# Tuning an antibody against a Bacillaceae thioredoxin domain-containing protein

Target sequence: MKLIKFEQSDCTPCKMLKEFMEGLGVEADKVVNLTTATEMEDFMLASKHGIEKTPVLLIEDDNGKEIARYKGVGQTGVKAILVQRGLI

Starting antibody Fv: VH: QVQLVQSGAEVKKPGASVKVSCKASGYTFTNQENNWVRQAPRQGLEWMGMIFPSDIGKRYAQKFKDRVTMTRDTSTSTVYMELSSLRSEDTAVYYCARNLLLDDTTFIIAYWGQGTLVTVSS VL: DIVMTQTPLSLSVTPGQPASISCRSSESVVRSDGKNDLYWYLHKPGQPPQLLIYLASNRLSGVPDRFSGSGSGTDFTLKISRVEAEDVGVYYCMQMLRAPPTFGGGTKVEIK

Co-folded model of the target and the binder:
Amino acid sequence: MKLIKFEQSDCTPCKMLKEFMEGLGVEADKVVNLTTATEMEDFMLASKHGIEKTPVLLIEDDNGKEIARYKGVGQTGVKAILVQRGLI
Amino acid sequence: QVQLVQSGAEVKKPGASVKVSCKASGYTFTNQENNWVRQAPRQGLEWMGMIFPSDIGKRYAQKFKDRVTMTRDTSTSTVYMELSSLRSEDTAVYYCARNLLLDDTTFIIAYWGQGTLVTVSS
Amino acid sequence: DIVMTQTPLSLSVTPGQPASISCRSSESVVRSDGKNDLYWYLHKPGQPPQLLIYLASNRLSGVPDRFSGSGSGTDFTLKISRVEAEDVGVYYCMQMLRAPPTFGGGTKVEIK
């Protein structure tokens, strides 16, 4: 399983999520910043999963299929997806 | 079936701005990016940037970032490219082009508008 | 930016004869999954560009089988086994590994 965090620069909710995860001492397995990314694979990854807003936390299985996501920065929802990934 | 229809040709003076529209028609598009690509006379194709179909943003080629603005109107399925501070070297045919996800890993620039000639002359 | 270099700049071909177009990239265009992120377009006068080949060697549906793409890494080739009148135009390779996507300078194919 792979936890992917989709974010943008100049995104207040993205900063809130970053600070919350830092406070928990955890990191996503991959961070995709759609403002600064240079690899087209990162844009394709966002398109593949239909990312419409940021931030999003998303879990892929080993085949690259989405098995869970959480949109936003609510602490209960963030903790739930972190538990599902096994980070907390 | 899927068509991208662009606004008509424009003639501009140096220093002006131009705004080109690109309207999608046909059946419902997937939620995919729109690109802008131009071709100046006797030159090749040049990618200018893209806009995502949602609020996740836009990405401009460095050459154009200070002069280009890409916007969209989801209610009319229309994207726009505005280029400011026009120079004679901005004379080109401007294409809008939409991405298509063929499968989970294959991403192509598939659908192209008819092109819009912008001529910049004094 | 990844620079794409095409040769030759132009070809004049007798109908029914083969044509071959070379494309070289300044950096590897191989994705993390090992696929070559390389595309071939045909741009005919008065029409928008038309995709022929994706991921170096895959023909898009509806593209005649006389078109074939090959190569890997930094060196790629588009072949037309028998050139027909409808194949006239400018051929472009394009990489999509890294932003910005970049095109080769083009190869003009004409019938003589």

The site centred on a target helix bearing Met40, Phe43 and Met44, flanked by loops carrying Gln8, Leu34, Thr38, Ile51 and Glu52. The antibody's light chain (LC) met the start of this helix through CDR-L3, while the heavy chain (HC) covered its face and the neighbouring loops.

Antibody residues are marked HC or LC, and unmarked residues belong to the target, with numbering sequential along each chain. All structures and binding effects here were computed, not measured in an experiment. Each mutant was compared with its parent, the best design up to that point.

## LC A99L

LC Ala99, in CDR-L3, shared a backbone hydrogen bond with Thr38. With leucine in place, the mutant was predicted to outbind the parent, and it became the new parent.

The leucine kept that bond and reached Met40 and Phe43, probably burying hydrophobic surface beyond the reach of alanine's methyl group. HC Phe107 also gained both residues and HC Leu101 gained Met44, while LC Pro101 left Met40.

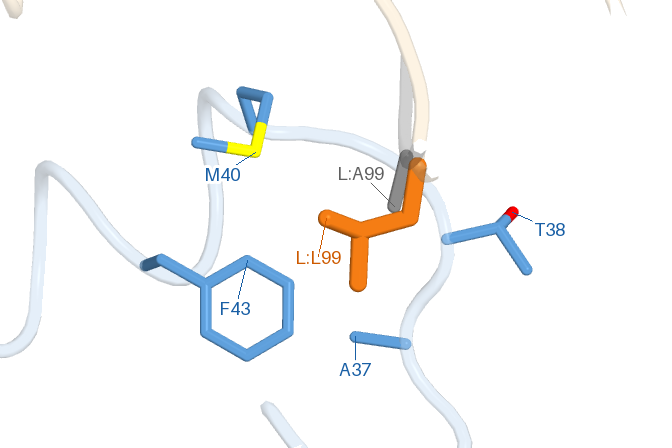
LC A99L near Thr38, Met40 and Phe43, with the old side chain gray, the new one orange and target residues blue. Throughout, dashed lines are the polar contacts of just the one model drawn; the text follows the consensus of the predictions, so the two can differ.

## HC L101I

HC Leu101, in CDR-H3, rested against Met44 and Lys48. The isoleucine mutant was modelled as affinity-lowering and was set aside.

Isoleucine made no lasting target contact, and HC Phe107 traded Met40 and Phe43 for Lys48. The two side chains are the same size, so branching closer to the backbone probably spoiled the fit.

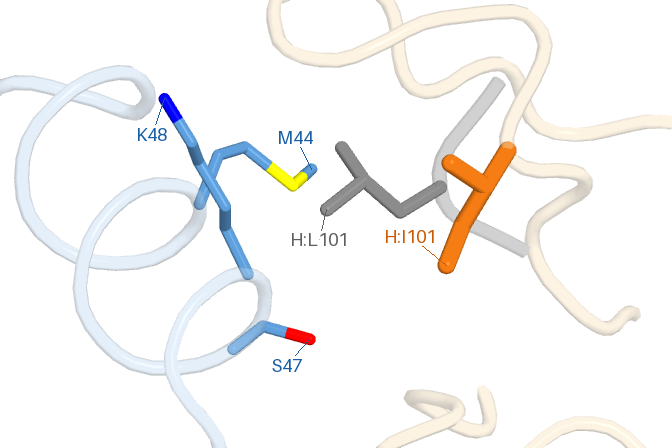
HC L101I beside Met44, Ser47 and Lys48.

## HC G57L

HC Gly57, in CDR-H2, only grazed Gln8. Leucine made for about the same predicted binding, so the parent stayed.

The new side chain took over Leu34 from HC Ile56. Other contacts appeared along the helix, but HC Leu101 lost Met44 and Lys48, so gains and losses may have cancelled.

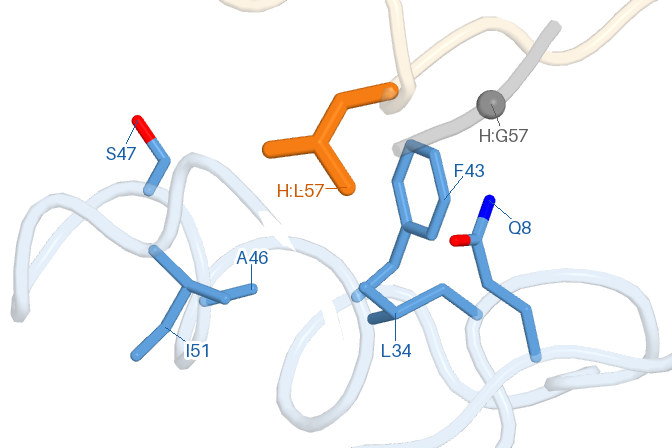
HC G57L with Gln8, Leu34, Phe43 and Ile51.

## HC S54T

HC Ser54, in CDR-H2, lay against Glu52. The change to threonine seemed to do little for computed binding and was not kept.

Threonine retained Glu52 and hydrogen-bonded to the Ile51 backbone, while HC Glu33 lost its bond to Ser47. This may have been an even exchange.

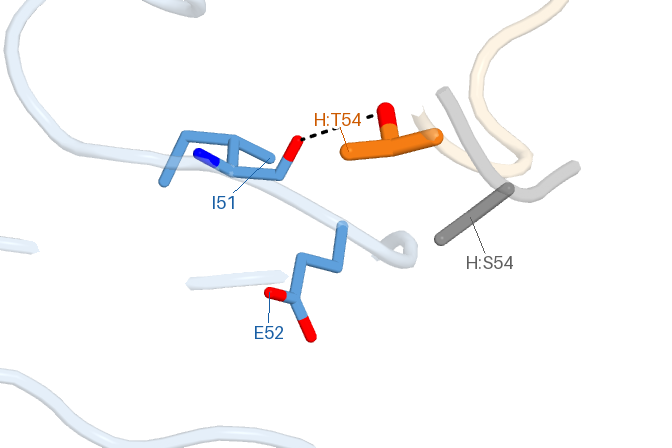
HC S54T beside Ile51 and Glu52.

## HC I56F + HC T105W

HC Ile56, in CDR-H2, nestled among Leu34, Ile51, Glu52 and Lys53, its backbone hydrogen-bonded to Gln8. HC Thr105, in CDR-H3, just brushed Met44. The prediction marked this pair as a far worse binder, and it was dropped.

Phenylalanine lost Lys53 and the Gln8 bond, while tryptophan reached Leu45 and Lys48. HC Leu101 left Met44, HC Asp104 left Lys48, and HC Arg59 moved its hydrogen bond from the Ala37 backbone to that of Leu34. The bulky rings may have displaced both loops, though neither mutation can be blamed alone.

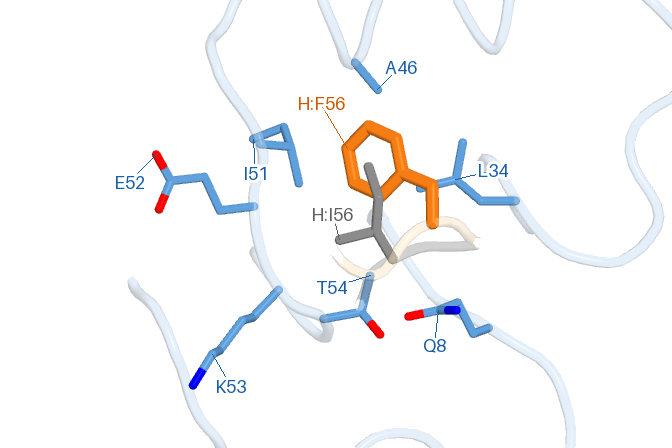
HC I56F among Gln8, Leu34, Ile51, Glu52 and Lys53.

## HC E33I + HC I56L

HC Glu33, in CDR-H1, hydrogen-bonded to Ser47, while HC Ile56 still held Gln8 and the patch around Leu34 and Ile51. The predicted outcome was improved binding, and both mutations were carried forward.

HC Ile33 exchanged the hydrogen bond for contact with Phe43, and HC Leu56 preserved all its predecessor's contacts. A hydrocarbon plausibly suited the aromatic ring better than a charged group did, but the pair was not tested separately.

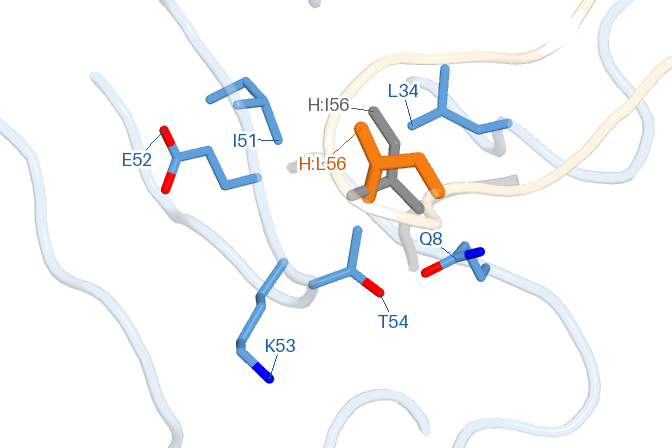
HC I56L among Gln8, Leu34, Ile51, Glu52 and Lys53.

## HC I33V

The newly installed HC Ile33 leaned on Phe43. With valine in place, the mutant was predicted to underperform the parent, so isoleucine stayed.

Valine lost Phe43 and only skimmed Ser47. It is also hydrophobic but one carbon shorter, which suggests that reach mattered here.

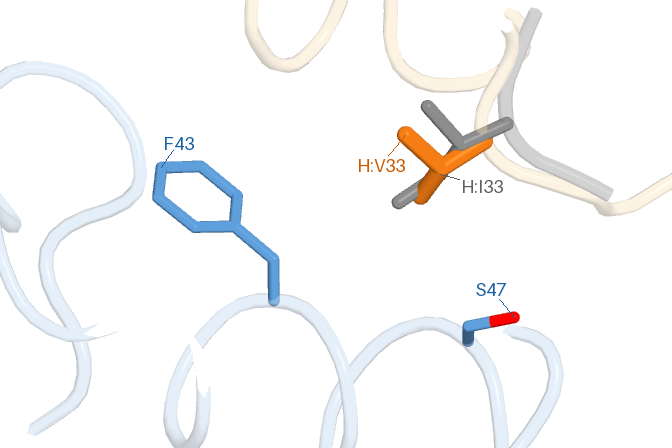
HC I33V near Phe43 and Ser47.

## HC N31S

HC Asn31, in CDR-H1, hydrogen-bonded to Ser47 through its backbone. The serine mutant was modelled as affinity-preserving and was not adopted.

The bond survived, presumably because it did not depend on the side chain.

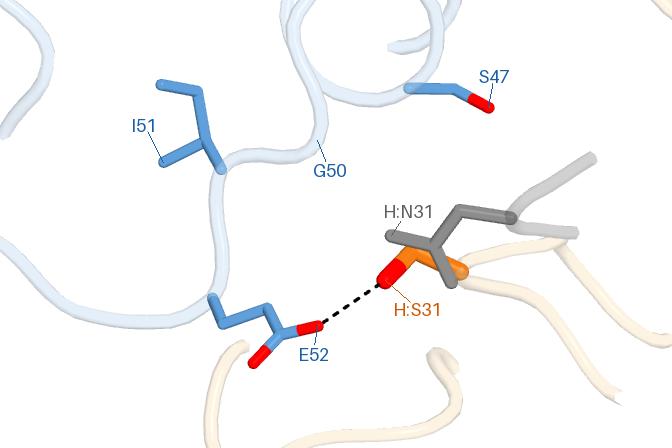
HC N31S with Ser47, Gly50, Ile51 and Glu52.

## HC I33A + HC D104Q

HC Ile33 touched Phe43, while HC Asp104, in CDR-H3, made only glancing contact with Lys48 in this parent. Together the mutations made for a worse predicted binder and were discarded.

Alanine lost Phe43, and the glutamine's backbone hydrogen-bonded to Lys48. HC Phe52 gained Met44 and Ser47, and HC Phe107 shifted from Ser47 to Lys48. A cost from shortening HC Ile33 would agree with the valine result, although glutamine's share is unknown.

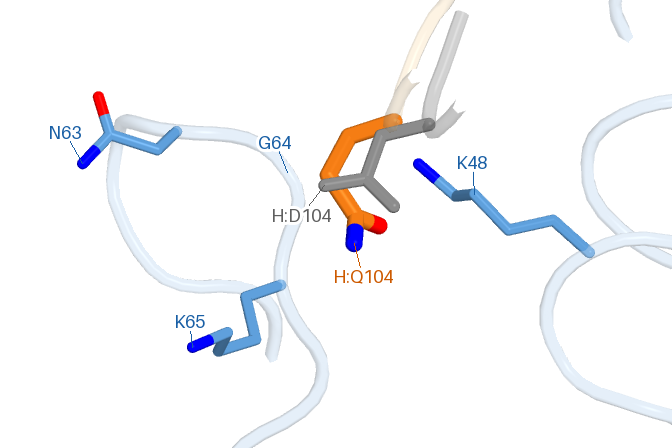
HC D104Q near Lys48, Asn63, Gly64 and Lys65.

## HC M50L + HC R59I

In CDR-H2, HC Met50 contacted Met40 and Phe43, while HC Arg59 lay against Phe43 and hydrogen-bonded to the Ala37 backbone. The double change seemed to hurt predicted binding, and the parent stood.

Leucine kept only Met40 and isoleucine only Phe43. LC Leu99 gained contact with Thr38, but LC Ser32 lost its bond to Glu41. Isoleucine's side chain cannot donate a hydrogen bond, and leucine lacks methionine's reach, so either could have contributed.

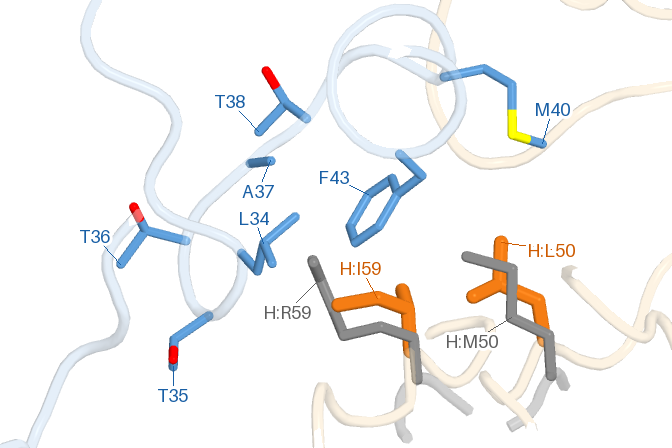
HC M50L + HC R59I near Ala37, Met40 and Phe43.

## HC F52L

HC Phe52, in CDR-H2, sat against Phe43. The prediction marked the leucine mutant as probably a better binder, and it became the parent.

Leucine still touched Phe43, while HC Ile33 no longer did. The contacts do not explain the gain, though a smaller side chain may have fitted this crowded spot more easily.

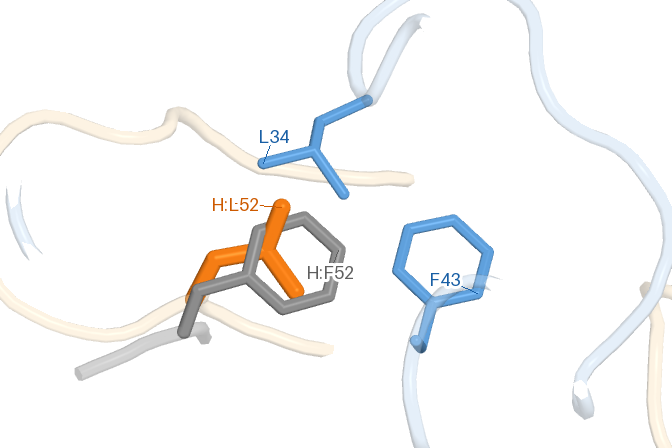
HC F52L with Leu34 and Phe43.

## HC F29S

HC Phe29, in CDR-H1, had no persistent contact with the target. The computed outcome for serine was essentially unchanged binding, and the parent was retained.

Serine made no stable contact either, as might be expected outside the interface.

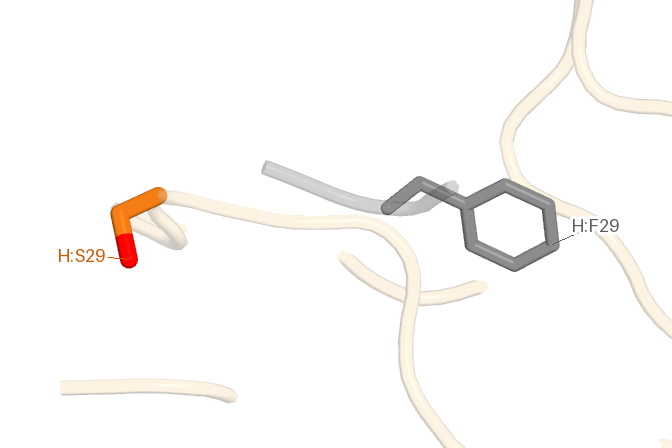
HC F29S, with the old binder laid onto the new pose and no target residue close enough to draw.

## HC N31S in the HC Leu52 parent

HC Asn31 now only brushed Gly50, Ile51 and Glu52. With serine in place, the mutant was predicted to match the parent, which stayed.

Serine grazed Ser47 instead. Such light contacts probably contributed little either way.

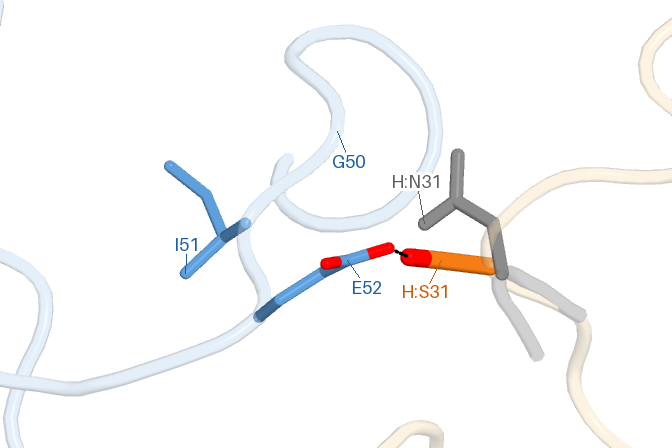
HC N31S near Gly50, Ile51 and Glu52.

## LC L97M

LC Leu97, in CDR-L3, shared a backbone hydrogen bond with Met40. The methionine mutant was modelled as affinity-preserving and was not taken up.

The same bond remained, suggesting that this position worked mainly through its backbone.

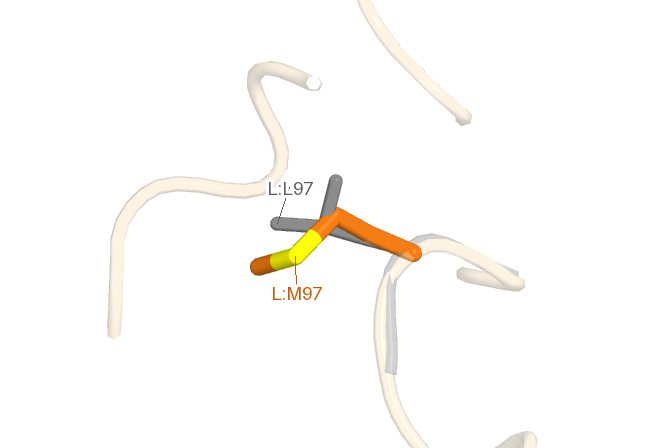
LC L97M, with no target residue close enough to draw.

## HC D104E

HC Asp104 lay against Lys48 in this parent. Glutamate made for a roughly unchanged binder in the prediction, so aspartate stayed.

The longer acid formed a salt bridge with Lys48. HC Met50 gained Met40, but HC Phe107 lost Met40 and Phe43. Those losses may have offset the bridge, and charge pairs exposed to water often add little anyway.

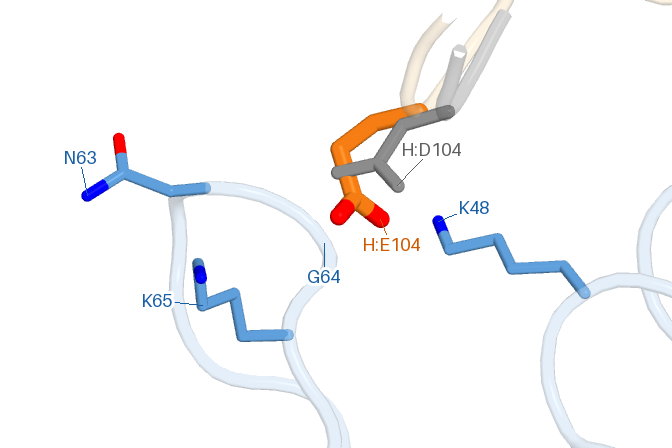
HC D104E near Lys48, Asn63, Gly64 and Lys65.

## HC T106F

HC Thr106, in CDR-H3, scarcely reached Met44. The predicted outcome of phenylalanine was weaker binding, and it was rejected.

The ring also only grazed Met44, so the contacts leave this loss unexplained.

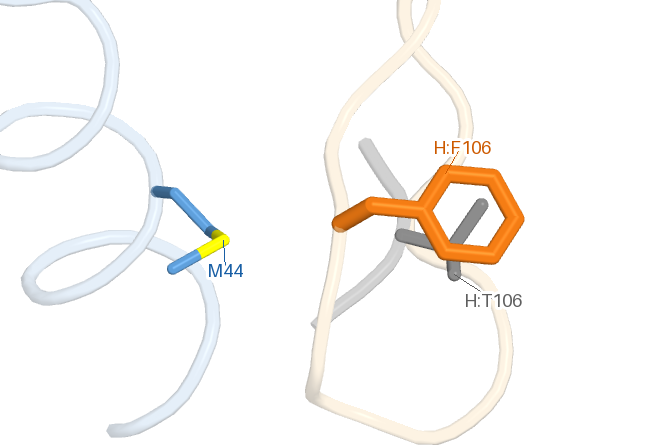
HC T106F beside Met44.

## The final design

The best design combined LC A99L + HC E33I + HC F52L + HC I56L. It was predicted to bind far better than the starting antibody, with a confidently modelled interface.

Final sequence: VH: QVQLVQSGAEVKKPGASVKVSCKASGYTFTNQINNWVRQAPRQGLEWMGMILPSDLGKRYAQKFKDRVTMTRDTSTSTVYMELSSLRSEDTAVYYCARNLLLDDTTFIIAYWGQGTLVTVSS VL: DIVMTQTPLSLSVTPGQPASISCRSSESVVRSDGKNDLYWYLHKPGQPPQLLIYLASNRLSGVPDRFSGSGSGTDFTLKISRVEAEDVGVYYCMQMLRLPPTFGGGTKVEIK

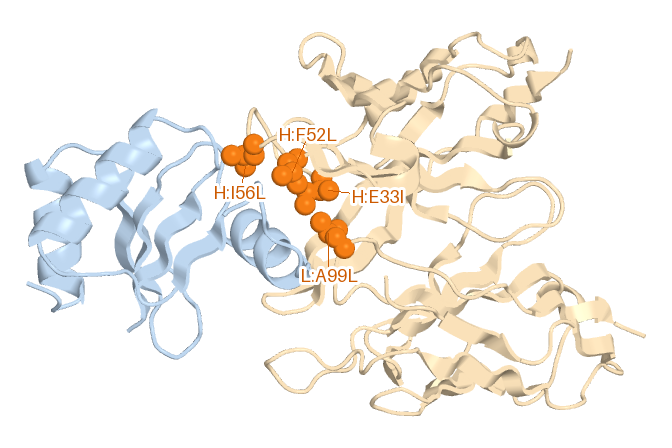
The final complex, with the target pale blue, the antibody pale orange and the mutated side chains as orange spheres.

## What this target wants

The predictions favored hydrophobic cover over Met40, Phe43 and Met44, supplied by leucines at LC 99, HC 52 and HC 101 together with HC Met50 and HC Phe107. At HC 33 they preferred isoleucine to the shorter valine, although its Phe43 contact was absent from the final model. HC Leu56 covered the adjoining patch around Leu34 and Ile51.

Around this core, the favored design kept backbone hydrogen bonds from LC 97 to Met40, LC 99 to Thr38 and HC 56 to Gln8. HC Arg59 supplied a long hydrogen-bond donor to the Thr35 and Ala37 backbones.

The predictions argued against isoleucine at HC 101, phenylalanine at HC 106, shortening HC 50 and HC 59 together, and especially the pair of large aromatics at HC 56 and HC 105. New polar contacts at the rim brought no clear predicted gain, whereas every improvement involved fitting a medium-sized aliphatic side chain against Phe43.